The target is a lipocalin-like domain-containing protein from an unclassified Sphingobacterium.

Target sequence (possibly one domain of the protein): MMIKKSNDKFFILLLSLILVISCRNPVKETLRGNWIIQSMNHDSEDILHTLEANMMSFHKNGECSFARTSKDRLGLGSWYFIKDTLVIDGGISPFSGKYLVEVKTDEDEVLIHLRSAETDIKATKMLLSF

Starting nanobody, numbered sequentially along the chain: QVQLQESGGGLVQAGGSLRLSCAASGRTSSIYIMGWFRQAPGKEREFVAAIYTKIGTTKYVDSVKGRFTISRDNSKNTVYLEMNSLKPEDTAVYYCGASKTLTTAAYLPEIYDYWGQGTQVTVSS

Modelled complex:
Amino acid sequence: MMIKKSNDKFFILLLSLILVISCRNPVKETLRGNWIIQSMNHDSEDILHTLEANMMSFHKNGECSFARTSKDRLGLGSWYFIKDTLVIDGGISPFSGKYLVEVKTDEDEVLIHLRSAETDIKATKMLLSF
Amino acid sequence: QVQLQESGGGLVQAGGSLRLSCAASGRTSSIYIMGWFRQAPGKEREFVAAIYTKIGTTKYVDSVKGRFTISRDNSKNTVYLEMNSLKPEDTAVYYCGASKTLTTAAYLPEIYDYWGQGTQVTVSS
Repeated sequence: MMIKKSNDKFFILLLSLILVISCRNPVKETLRGNWIIQSMNHDSEDILHTLEANMMSFHKNGECSFARTSKDRLGLGSWYFIKDTLVIDGGISPFSGKYLVEVKTDEDEVLIHLRSAETDIKATKMLLSF
Repeated sequence: QVQLQESGGGLVQAGGSLRLSCAASGRTSSIYIMGWFRQAPGKEREFVAAIYTKIGTTKYVDSVKGRFTISRDNSKNTVYLEMNSLKPEDTAVYYCGASKTLTTAAYLPEIYDYWGQGTQVTVSS
């Protein structure tokens, strides 16, 4: 009985690659980009009218931008996933939270629904028709 | 609409293997997720595994990791569940589901729009 260890390093590397591919977040690439906010509720209150602009953006470097409000004058934050949960950290911003993300495509429109315990956001992806 | 047809269930001894198939037909281009769920008598439907049809990412419930493998044949719109090292607690009716919603929460049965009729898997001790 011989145990050959010649391919152990390749086996470990192949297993690591498989795990990385299996852990790819399926919505991250779709989320990246610019969004027009269609509705936003915070603590069950419609706050869309309090936003200086009905826009939010998710950048590939883990930064996000969202409309400023009277309480949040920066409109900046970070975003990342912990397992299946989108985390937006914008400090006191109503955009801050832990979200369940749902994306649907209707014809040429990409629709997103972000739901947390406090905040509910629906948006459409901006088309770059240039 | 989408129709799902499961096959491959049966009776197997503990430690054995089975391969389930789920053939999807109809307007399948809008399907983002296909998944397997199971339901034992007196229990709620439990998530088993899912595959994201566009990028191939897979997800599993912890109790089946390393034993079950979900895969997809793109040319036939068919998803497979390869079940190895089967245990009596794997005994259930297995259902195939399909979702038009792209979400990280593939384990939630409420995101699935279409379901198959189920196929029985029985693992004897």

All structures and changes in binding described here come from computation, not from measurement.

The first mutant, Y52->F in the nanobody's CDR2, is disfavored by the calculation. Y52 rests against P26 in a target helix, a common pairing of an aromatic ring with proline. Phenylalanine keeps the ring and lacks only the hydroxyl, yet the mutant cannot be placed reliably on the target. The contact with P26 does not explain this sensitivity.

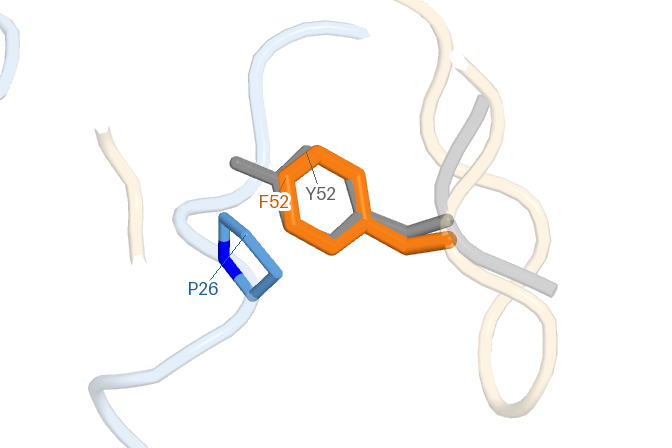
Y52->F beside target P26, with the old side chain in gray, the new one in orange and target residues in blue. Here and below, any dashes link polar atoms that lie close in one sampled model; the discussion ignores those that don't recur across predictions.

Y52->V is also expected to reduce affinity. Valine is short and branched, so it probably cannot cover target P26 as the tyrosine does, and no dependable binding mode emerges.

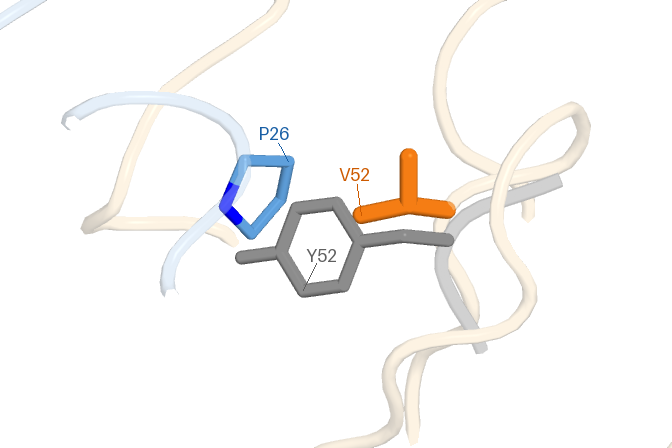
Y52->V next to target P26.

The calculation disfavors Y52->L as well. Leucine reaches farther than valine, but the position of the nanobody is again uncertain. Hydrophobic character alone does not seem to replace the tyrosine opposite target P26.

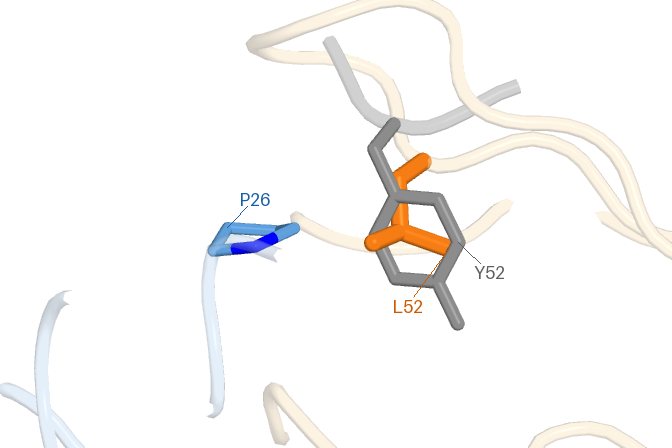
Y52->L, shown with target P26.

In CDR3, T101->W is expected to weaken binding. The nanobody's T101 lies against E102 and K104 on a target strand, and with tryptophan there the model finds no convincing complex. A large, rigid side chain may be hard to accommodate so close to the strand.

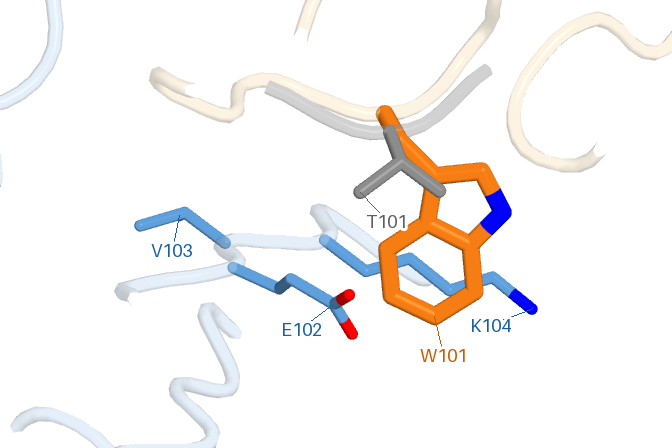
T101->W beside target E102, V103 and K104.

Y32->D, in CDR1, leaves predicted affinity about unchanged. The tyrosine makes a hydrogen bond to target T105, whereas the much shorter aspartate keeps no lasting contact with the target. That bond appears to contribute little at this stage. With nothing gained, the starting sequence remains the working design.

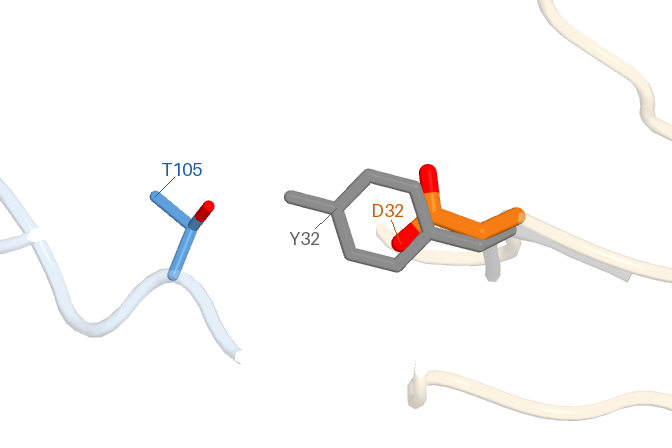
Y32->D near target T105.

The CDR3 edit T103->G is disfavored by the calculation. The nanobody's T103 forms a hydrogen bond with the backbone of target V101 and leans on target E102. Glycine has no side chain to do either and makes the loop more flexible, which may be why the mutant has no well-defined placement.

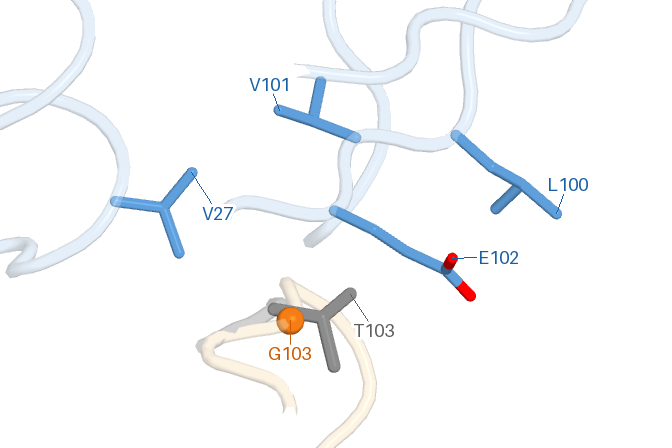
T103->G with target V27, L100, V101 and E102.

Back in CDR2, Y52->D is expected to lower affinity. It puts a short, charged side chain where the ring met the nonpolar target P26, and the modelled complex becomes unreliable. Since aromatic, aliphatic and acidic replacements all fare worse, the site seems to need the whole tyrosine, although no hydrogen bond from its hydroxyl to the target is seen.

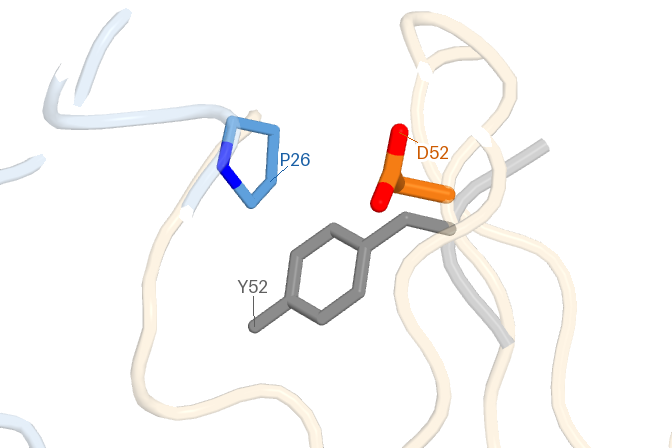
Y52->D opposite target P26.

Affinity is predicted to fall with T57->P, also in CDR2. The threonine makes a hydrogen bond to the backbone of R24 in a target loop. Proline has neither a hydroxyl nor a backbone NH, and it restricts the shape of the chain. Either the missing bond or a distorted CDR2 could explain why no clear binding mode is found.

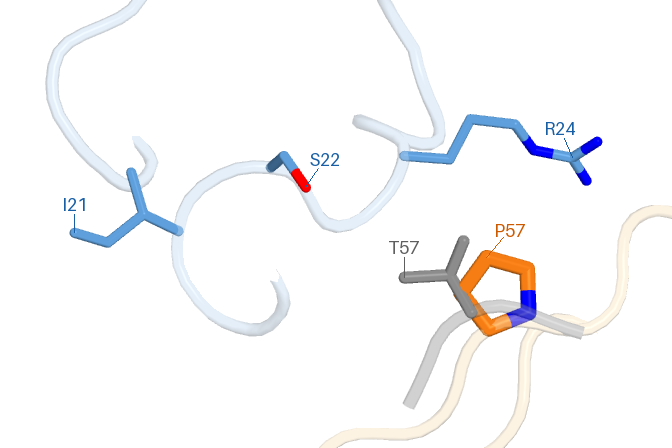
T57->P near target I21, S22 and R24.

The calculation goes against T101->P. The threonine's packing on target E102 and K104 gives way to an uncertain complex. The next nanobody residue, L102, pairs backbone to backbone with target V103, and a proline just before it may bend CDR3 out of the shape this pairing needs.

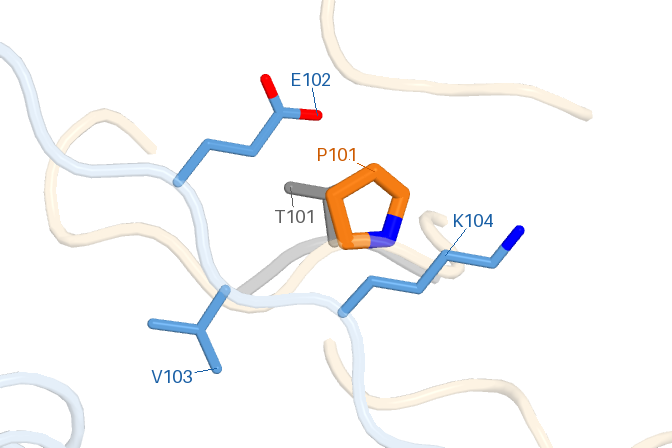
T101->P alongside target E102, V103 and K104.

I55->W, in CDR2, is expected to enhance affinity. Isoleucine touches only target P26, while tryptophan keeps that contact, packs against target R24 and forms a hydrogen bond with target E29. The indole plausibly suits this spot because it offers a broad face to proline and arginine and an NH to glutamate. Elsewhere, the nanobody's T57 now meets P26 and its L102 meets target T30, while its T104 loses touch with P26. This mutant becomes the working design.

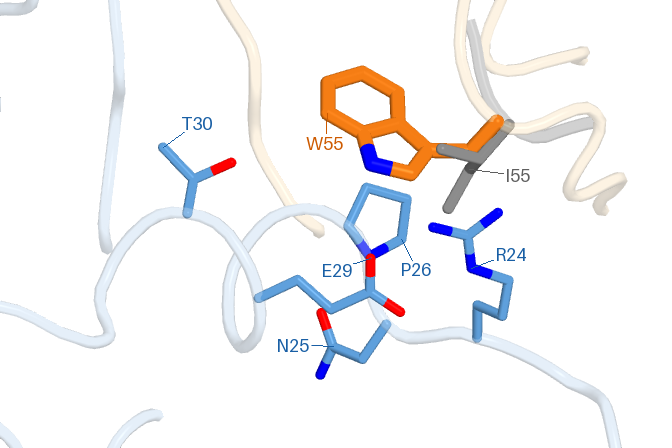
I55->W among target R24, N25, P26, E29 and T30.

Added to that design, T104->Q in CDR3 is favored by the calculation. The threonine sits against target V27, F81 and D84 and makes a hydrogen bond to the D84 backbone. Glutamine keeps the packing on all three but exchanges that bond for one to target N25. Its longer side chain probably lets it lie along the nonpolar residues while bringing an amide to the asparagine. The working design now carries W55 and Q104.

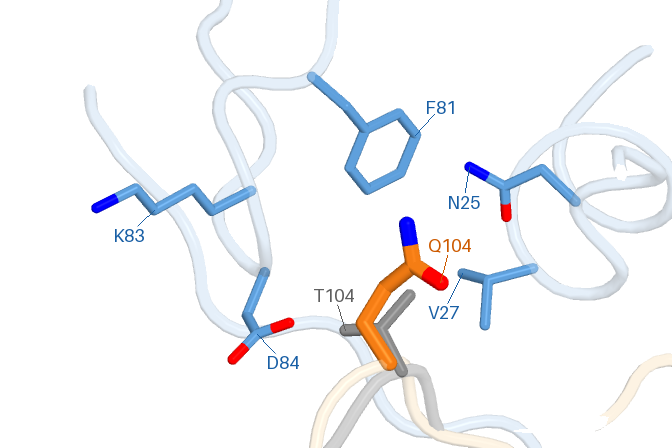
T104->Q with target N25, V27, F81, K83 and D84.

L102->W is expected to reduce affinity sharply. This CDR3 leucine nestles among target P26, V27, T30 and V103, between helix and strand, and its backbone is hydrogen bonded to that of V103. The tryptophan mutant has no trustworthy placement. The space is probably too tight for an indole, and crowding it could also pull the paired backbones apart.

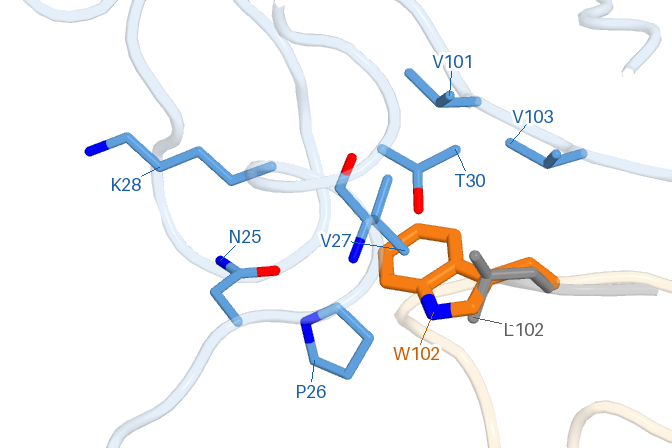
L102->W, laid onto the earlier design's pose, with target N25, P26, V27, K28, T30, V101 and V103.

The calculation strongly disfavors T101->M. Methionine might seem able to lie along target E102 and K104 as the threonine does, but the model no longer settles on a complex. Like tryptophan, it is longer than threonine and unbranched at the beta carbon, so side-chain shape may be what matters here.

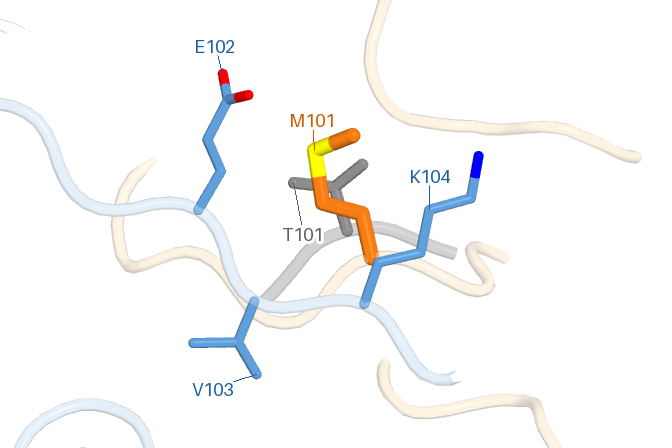
T101->M next to target E102, V103 and K104.

An increase in affinity is expected from T103->R. In the working design this CDR3 threonine now only grazes target V27 and V101. Arginine lies against target L100 and E102 and forms a salt bridge with E102, so its long aliphatic stem and positive tip both appear well matched to the strand. The nanobody's Y32 also gains packing on target V103, and its A105 takes up packing on target D84 as its Y107 gives that up. R103 joins W55 and Q104 in the working design.

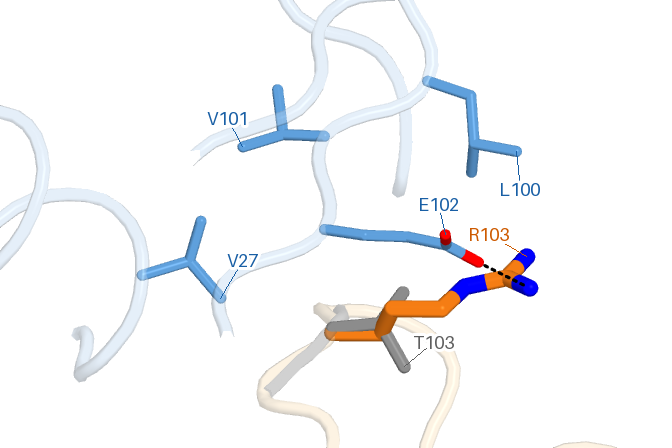
T103->R with target V27, L100, V101 and E102.

With T101->I, the calculation shows no appreciable change. Isoleucine lies against target E102 and K104 just as threonine does, so the hydroxyl seems dispensable. Both residues are compact and beta-branched, a shape suited to an extended backbone, which may be what tryptophan, proline and methionine fail to supply. The working design keeps T101.

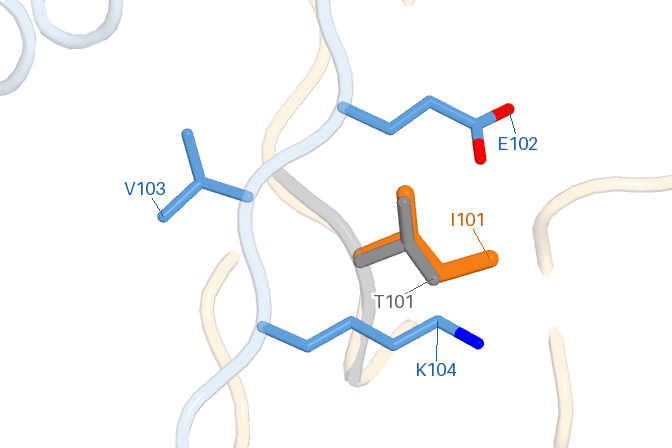
T101->I beside target E102, V103 and K104.

Y107->I, in CDR3, is expected to cause a large loss of affinity. In the working design the tyrosine forms a hydrogen bond with target D84. Isoleucine is shorter and nonpolar and makes no persistent contact with the target, and the nanobody's Y32 also loses its packing on target V103. That second change suggests that Y107 helps seat the nanobody in addition to supplying a polar contact. The tyrosine stays.

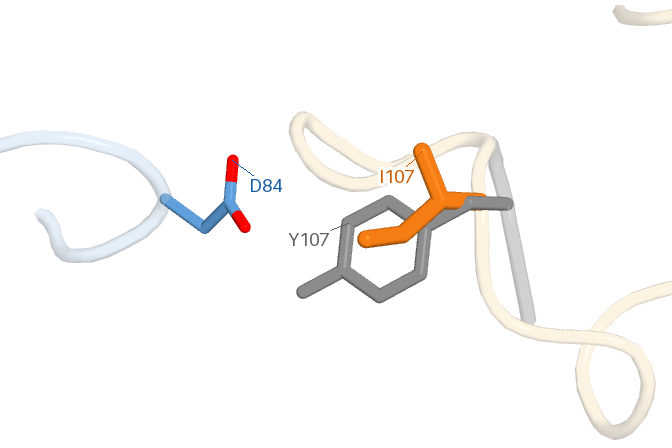
Y107->I near target D84.

The best design overall is I55->W + T104->Q + T103->R. The calculation favors it by a wide margin over the starting nanobody, though its modelled interface is only moderately certain.

Final sequence: QVQLQESGGGLVQAGGSLRLSCAASGRTSSIYIMGWFRQAPGKEREFVAAIYTKWGTTKYVDSVKGRFTISRDNSKNTVYLEMNSLKPEDTAVYYCGASKTLRQAAYLPEIYDYWGQGTQVTVSS

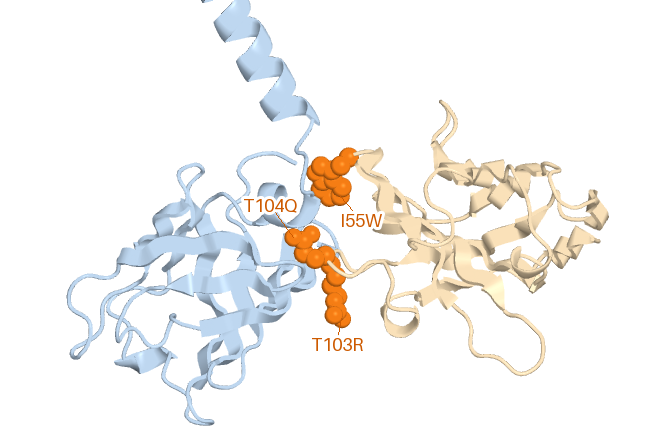
The whole final complex, with the target in pale blue, the nanobody in pale orange and the side chains that differ from the start as orange spheres.

Against this target, the predictions favor a binder that covers P26 and the adjoining helix with CDR2 while laying CDR3 along the strand from L100 to T105. In CDR2 they favor tyrosine at nanobody position 52, against target P26, and tryptophan at 55, where a large ring with a hydrogen bond donor reaches target R24, P26 and E29. Threonine at 57 also rests on P26.

In CDR3, the preferred residues are a compact, beta-branched threonine or isoleucine at 101 and a leucine at 102, which fits between helix and strand and pairs its backbone with target V103. The calculation favors longer polar side chains at the next two positions: arginine at 103 for target L100 and E102, and glutamine at 104 for target N25, V27, F81 and D84. Tyrosine at 107 provides a hydrogen bond to D84. In CDR1, Y32 touches target V103, K104 and T105, but aspartate was tolerated there in the starting design.

The predictions advise against replacing nanobody Y52, even with phenylalanine, and against proline at 57 or 101, tryptophan or methionine at 101, tryptophan at 102, glycine at 103 and isoleucine at 107. Larger side chains are favored where they reach an additional polar partner on the target, and disfavored at 101 and 102, where the loop already appears to fit closely.